Biochemist: Which surface of the target does this nanobody cover? The target is a Micromonospora protein of peptidase inhibitor family I36.

Target sequence: MAGSRPLRTLFTAFLGGVLALLPAPPVSAGPERGGPGPVALDQEMRSYLARHPGGTPINANEISYDGGAFVVTLRRPVGTYGADCPSGWFCFYEWPYYGYPRGRLSSCGKQNLANWGWQYRAASAHYSLASGSVTFQYHNMSLFSVSVQNRVVGDAGPYRDWANYVYRRC

Starting nanobody: EVQLVESGGGLVQAGGSLRLSCAASGFTPSFYLMGWYRQAPGKQRVVVASISRGGSTYYPDSVKGRFTISRDNAKNTVYLQMNSLKPEDTAVYYCAKLDRDDPDGIHWGQGTQVTVSS

A model of the two together, with the target as the first chain:
């Protein structure tokens, strides 16, 4: 006759963590989720977005522009050092020796850094693409370059804070 | 408040010289990339000289050798010395502060007219 059933209510262990490790937001600059309020961002993120509108936060430390064509990373991630540009990108840094904030692009051709508020900021760079080169420019004057042959410039020296364009040869 | 006030423009004959001044207030010009730009009627505003924080300079080919940018840090003033002036140098000349922290990237002065007669 009727067997006993081991119907156990599984109690989930309680974690005191509030860390959201969910996937990054979409790369496109879509609307914010429909919800009671915006995602809480720290003051540095909110200040950056106010000065450079058109961005979409993709995590607590990064803002995407132009559907992911340009990404700024505000603070160095824990556990990274030196030139740390992700594979598939070239990067430029506000301070010599790869000091954050960091911008990253991959687009070929000439790009106006003013599109993202990065004119007159780059002081170091890292090239992490499989081919090609990028030249940092002030108008039509070449300042310094990084490439698959010479992937880093740790200090733009006399050309710190000059660049308003980059030109990538793919 | 950042202010840039240009002076020293005027009418000059071809081959002549003018010195423009840009009085800066609300910031220290030696901490920024500073520039002179010009806009001729019906044309875009274009750079004619830039000076970096370290004193390095830039000139486009159209004015190189004729124009000299300099600054006097004690007076918070940036200068443009223009020599061997040509009628094609006729334009409104603007002082500029090129600033990575400004949303527009550039603060402009009001401009000063330079007219070079043939």
């Amino acid at each position: 006759m009727a067997g006993s059933r081991p119907l156990r209510t599984l109690f989930t262990a309680f974690l005191g963590g509030v860390l959201a490790l969910l996937p990054a937001p979409p790369v496109s600059a879509g609307p914010e989720r429909g919800g009671p309020g915006p995602v809480a961002l720290d003051q540095e993120m909110r200040s950056y977005l106010a000065r450079h509108p058109g961005g979409t936060p993709i995590n607590a430390n990064e803002i995407s522009y132009d559907g992911g064509a340009f990404v700024v990373t505000l603070r160095r991630p824990v556990g990274t050092y030196g030139a740390d540009c992700p594979s598939g990108w070239f990067c430029f840094y506000e301070w010599p020796y790869y000091g954050y904030p960091r911008g990253r692009l991959s687009s070929c051709g000439k790009q106006n850094l003013a599109n993202w508020g990065w004119q007159y900021r780059a002081a170091s760079a890292h090239y992490s693409l499989a081919s090609g080169s990028v030249t940092f420019q002030y108008h039509n004057m070449s300042l310094f370059s990084v490439s698959v042959q010479n992937r880093v410039v740790g200090d733009a020296g006399p050309y710190r804070d000059w660049a308003n364009y980059v030109y990538r040869r793919c | 408040e950042v202010q840039l006030v240009e002076s020293g423009g005027g009418l000059v004959q071809a081959g002549g010289s003018l010195r423009l001044s840009c009085a800066a207030s609300g910031f220290t010009p030696s901490f920024y990339l500073m520039g002179w730009y010009r806009q001729a009627p019906g044309k875009q505003r274009v750079v004619v000289a830039s000076i970096s924080r370290g004193g390095s300079t830039y000139y486009p080919d159209s004015v190189k050798g004729r124009f000299t940018i300099s600054r006097d840090n004690a007076k918070n003033t940036v200068y443009l010395q223009m020599n061997s002036l040509k009628p094609e140098d006729t334009a409104v000349y603007y002082c500029a502060k090129l600033d990575r922290d400004d949303p527009d990237g550039i603060h402009w002065g009001q401009g000063t007219q330079v007219t070079v007669s043939s």

Structural biologist: It covers an aromatic patch bordered by charged loops. Binder L33, S50, S52, Y58 and L98 lie against the patch, formed by target Y120, Y138 and W162. Binder R53 forms a salt bridge with target D161, and binder R100 with target E94 and D161. All structures and binding effects here are computed estimates, untested by experiment.

Biochemist: What does the first trial, L98I in CDR3, do?

Structural biologist: It is predicted to be beneficial and becomes the parent sequence, the basis for further edits. Isoleucine keeps target Y120 but loses Y138, and binder Y58 leaves target W162. Meanwhile, the backbones of binder R100 and D104 gain hydrogen bonds to target R121 and Q119, respectively. Branching nearer the backbone may reposition the loop.

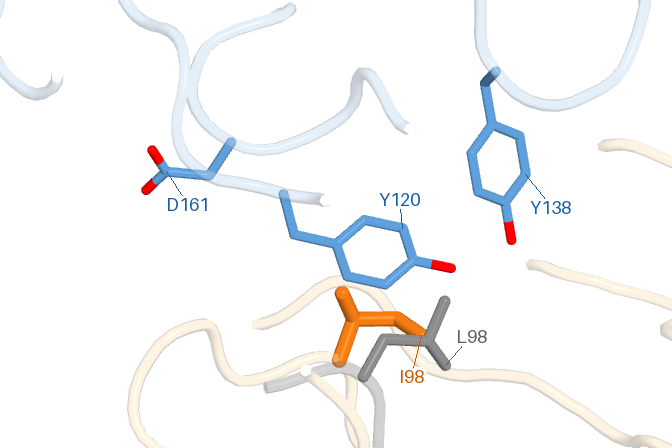
L98I beside target Y120, Y138 and D161, with the old side chain gray, the new one orange and target residues blue. The close-ups each come from a single predicted structure, whose polar contacts are dashed; the discussion ignores those that don't recur across predictions.

Biochemist: And R100N, further along CDR3?

Structural biologist: The predicted effect is negative. Arginine pairs with target E94 and D161 and rests against W95, Y120 and R121. Short, neutral asparagine cannot form those salt bridges, a likely cost, though the variant has no reliable pose.

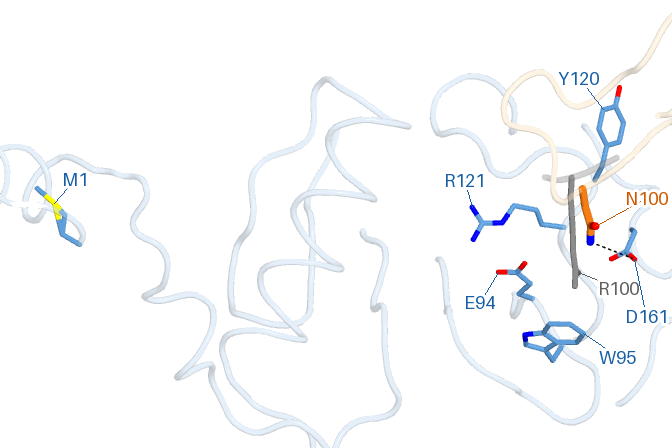
R100N with target E94, W95, Y120, R121 and D161.

Biochemist: What about S50L in CDR2 with R100I?

Structural biologist: The calculation strongly disfavors the pair. The new contacts are uncertain, but leucine cannot supply serine's hydrogen bond to target Y138, and isoleucine offers the target's acids no charge. Either could be responsible.

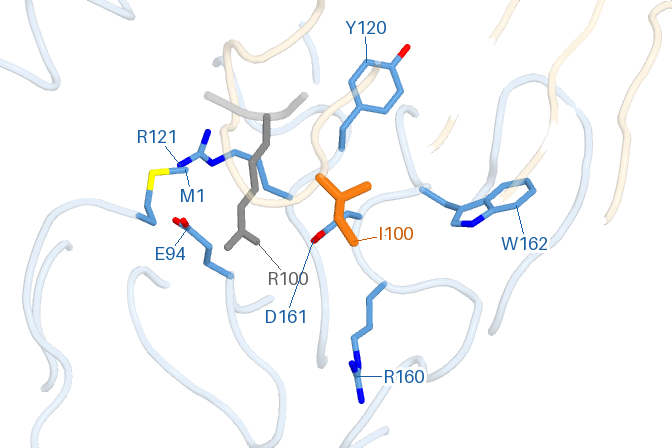
R100I laid onto the parent's pose, near target E94, Y120, R121 and D161.

Biochemist: How do R100K and D104S fare, both in CDR3?

Structural biologist: Together they are predicted to be deleterious. Lysine keeps the salt bridge to target D161 but loses the one to E94, and serine only grazes target Q119, without the former backbone hydrogen bond. Binder D101 also approaches target E94, where the negative charges may repel.

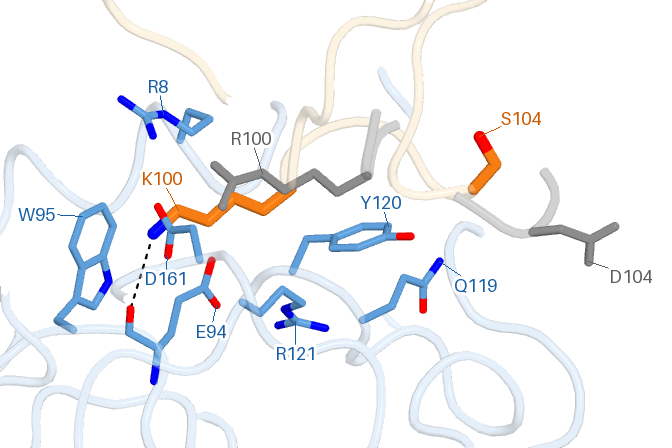
R100K and D104S with target E94, Q119, R121 and D161.

Biochemist: And S50T with R100Y?

Structural biologist: The predicted effect is strongly negative. Threonine adds a methyl group where serine meets target Y138, while tyrosine removes the charge that pairs with target E94 and D161. With no dependable pose, crowding and lost attraction remain inferences.

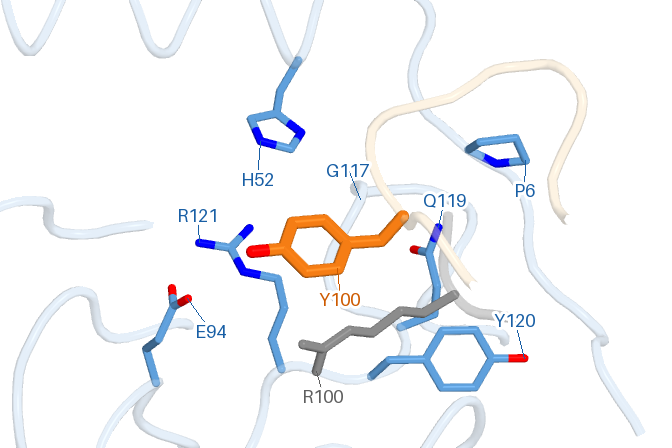
R100Y with target E94, Q119, Y120 and R121.

Biochemist: Suppose R100Y comes with R53S in CDR2?

Structural biologist: That is also strongly disfavored. In this parent, binder R53 only brushes target G157, P158 and R160, so R100 has more to lose. However, the new pose is unresolved, and the trial cannot separate the edits.

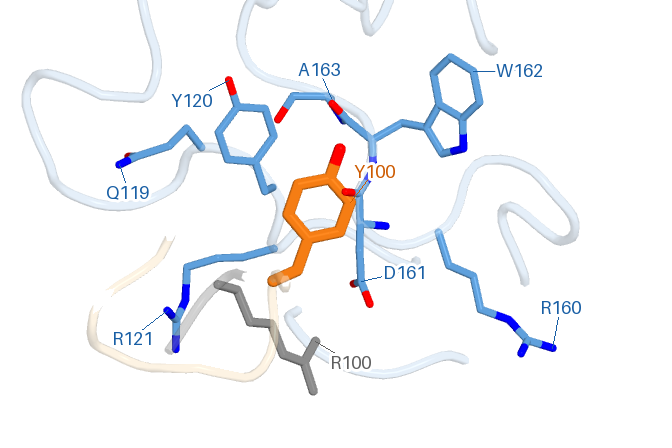
R100Y superimposed on the parent's pose, near target Y120, R121, D161 and W162.

Biochemist: What happens with S50R and D104E?

Structural biologist: They are predicted to be highly deleterious. Arginine may be too large for serine's place against target Y138, and glutamate might disturb the backbone hydrogen bond to target Q119. The model cannot place the binder well enough to say.

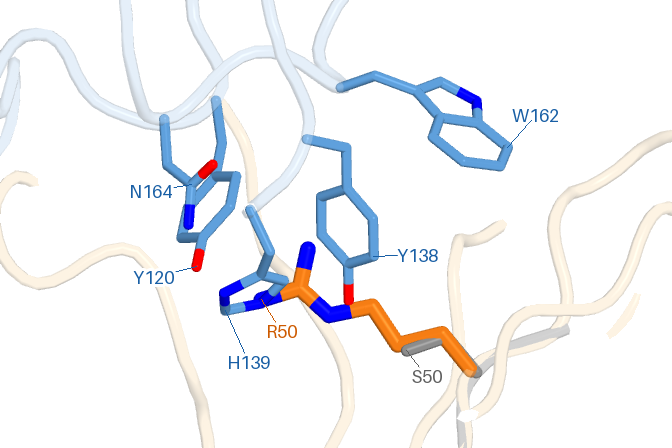
S50R laid onto the parent's pose, beside target Y138, H139 and W162.

Biochemist: And R100N with G105K, also in CDR3?

Structural biologist: The calculation strongly disfavors them, and the pose is uncertain. Glycine lightly touches target Q119 and Y120. The penalty exceeds that of R100N alone, suggesting that lysine adds unwelcome charge or bulk, or restricts the loop.

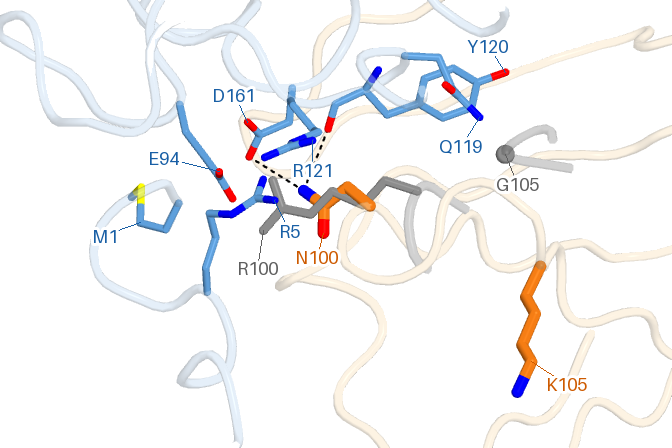
R100N and G105K with target E94, Q119, Y120 and D161.

Biochemist: What does P29V do in CDR1?

Structural biologist: It is predicted to be neutral and is not kept. Neither proline nor valine consistently reaches the target, which probably explains the indifference.

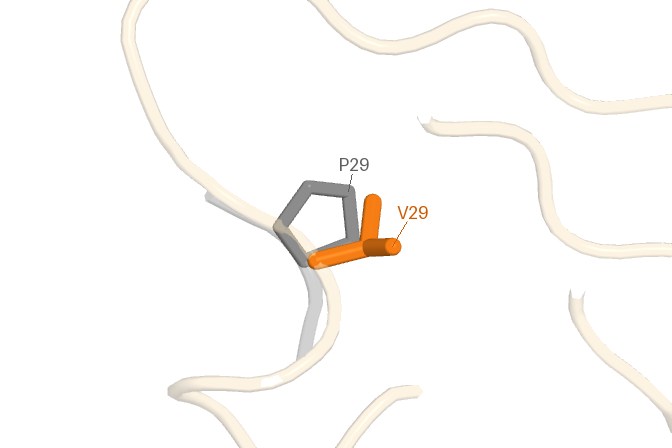
P29V, with the old binder laid onto the new pose and no target residue near enough to draw.

Biochemist: What about R100Y alone?

Structural biologist: Its predicted effect is large and negative, so it needs no companion edit to do harm. No trustworthy pose emerges, but an aromatic ring apparently cannot replace a flexible positive side chain beside target E94 and D161.

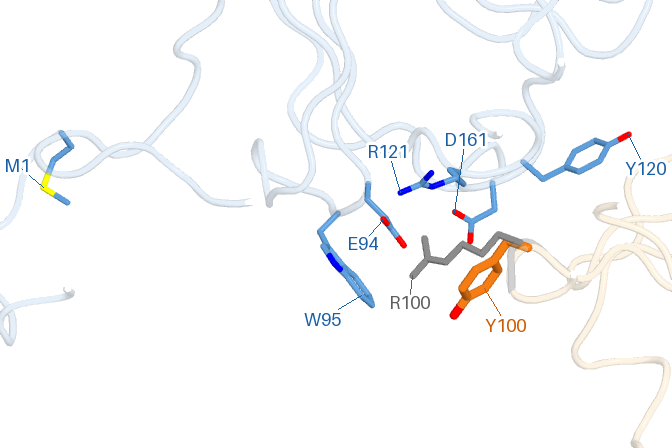
R100Y with target E94, W95, Y120, R121 and D161.

Biochemist: And Y58T in CDR2?

Structural biologist: It is strongly disfavored, leaving L98I as the only edit carried so far. Tyrosine lies against target Y138, H139 and M141 and hydrogen-bonds to N140. Threonine is probably too short to cover that surface, though its own contacts are undetermined.

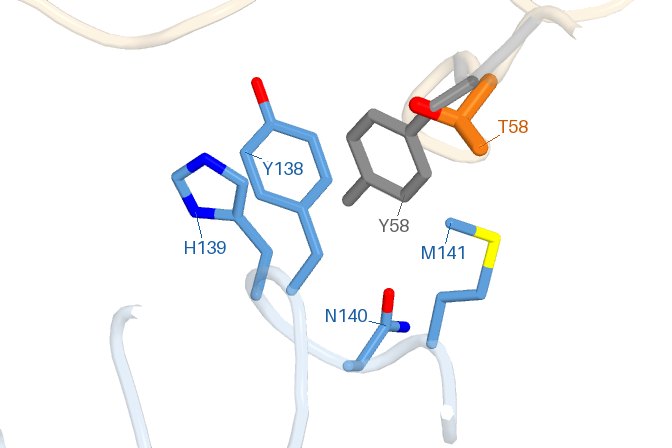
Y58T overlaid on the parent's pose, with target Y138, H139, N140 and M141.

Biochemist: How does Y58M with R100K compare?

Structural biologist: The calculation strongly favors the pair, which becomes the parent sequence. The binder shifts, and flexible, nonpolar methionine settles among target M141, L143, Y159 and W162. Lysine pairs with target E94 and rests against Y120 and the like-charged R121, while binder R53 takes over the salt bridge to target D161. Binder framework residue Y37 gains a hydrogen bond to target H139, and binder S50 meets target W162, though binder D104 loses its bond to target Q119. Better hydrophobic packing is a plausible cause, but this trial isolates neither edit.

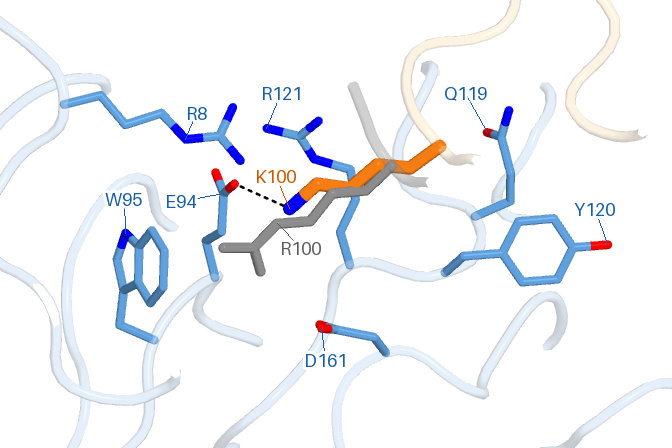
R100K with target E94, Y120, R121 and D161.

Biochemist: What does I98K do to this parent?

Structural biologist: It is predicted to be highly deleterious. Isoleucine sits against the ring of target Y120, where lysine might bury a charge without a partner. The variant's pose is too uncertain to confirm that.

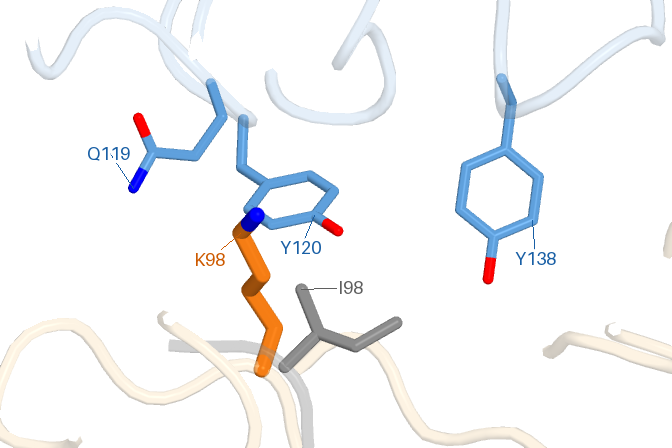
I98K laid onto the parent's pose, near target Q119, Y120 and Y138.

Biochemist: And R53F with G105L?

Structural biologist: The predicted effect is neutral, so the parent sequence stays. Phenylalanine gives up the salt bridge to target D161 and finds no lasting contact, while leucine gains packing against target Q119. The changes may cancel, or both may matter little.

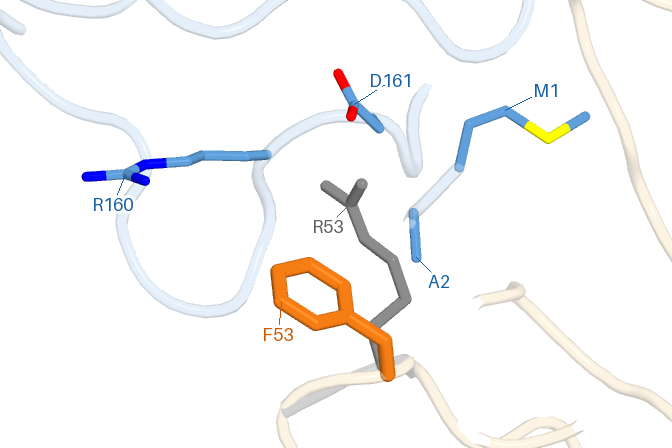
R53F with target M1, A2, R160 and D161.

Biochemist: What about S56W in CDR2 with K100L?

Structural biologist: They are strongly disfavored. Tryptophan touches target P158 but loses serine's hydrogen bond to its backbone. Leucine retains target Y120 but loses the salt bridge to E94. Packing seems a poor substitute for at least one of these polar contacts.

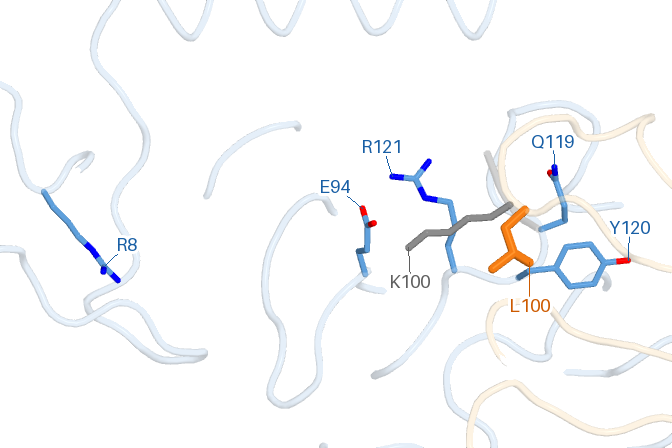
K100L with target E94, Q119, Y120 and R121.

Biochemist: And I98L with K100R?

Structural biologist: The predicted effect is positive, and both are kept. Leucine reaches target Y138 as well as Y120. Arginine maintains the salt bridge to target E94, and its backbone gains a hydrogen bond to target Q119. Either may contribute. Since isoleucine is favored in the first trial, the preference at binder position 98 may depend on the pose, or arginine may outweigh a cost there.

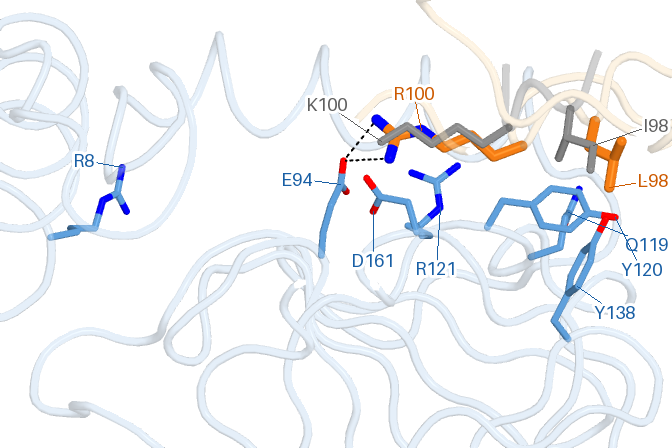
I98L and K100R with target E94, Q119, Y120, R121 and Y138.

Biochemist: Which design is best overall?

Structural biologist: The one just made: EVQLVESGGGLVQAGGSLRLSCAASGFTPSFYLMGWYRQAPGKQRVVVASISRGGSTMYPDSVKGRFTISRDNAKNTVYLQMNSLKPEDTAVYYCAKLDRDDPDGIHWGQGTQVTVSS

It is strongly favored over the start, with a confidently modeled interface. Positions 98 and 100 have reverted, so Y58M is the only difference and accounts for the net predicted gain.

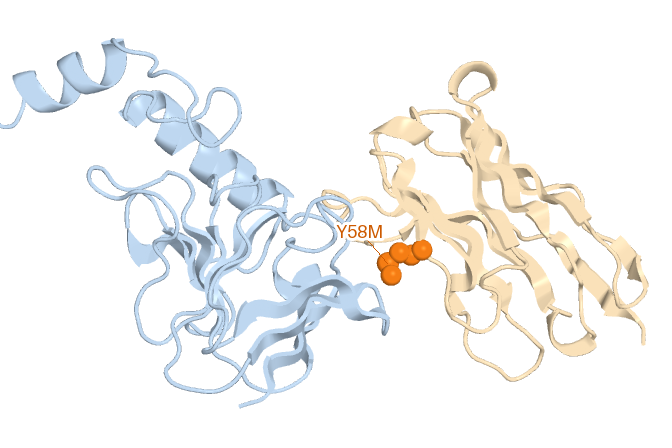
The final complex, with the target pale blue, the binder pale orange and the Y58M side chain as orange spheres.

Biochemist: So what does this target want from a binder?

Structural biologist: The predictions favor methionine at binder position 58, reaching target M141, L143, Y159 and W162. They favor a long, positive side chain at 100 beside target E94, with arginine in the best design, and leucine or isoleucine at 98 against target Y120. Small hydrogen-bonding serines at 50 and 56 appear to suit target Y138 and P158, though neither is edited alone. In support, binder L33 and Y37 engage the surface around target Y138, and binder D101 pairs with target R51 and R121.

The predictions argue against an uncharged residue at binder position 100, lysine at 98 and threonine at 58, and more tentatively against extra bulk at 50 or 56. Position 29 tolerates valine, and 53 and 105 tolerate a joint hydrophobic change, with no predicted gain.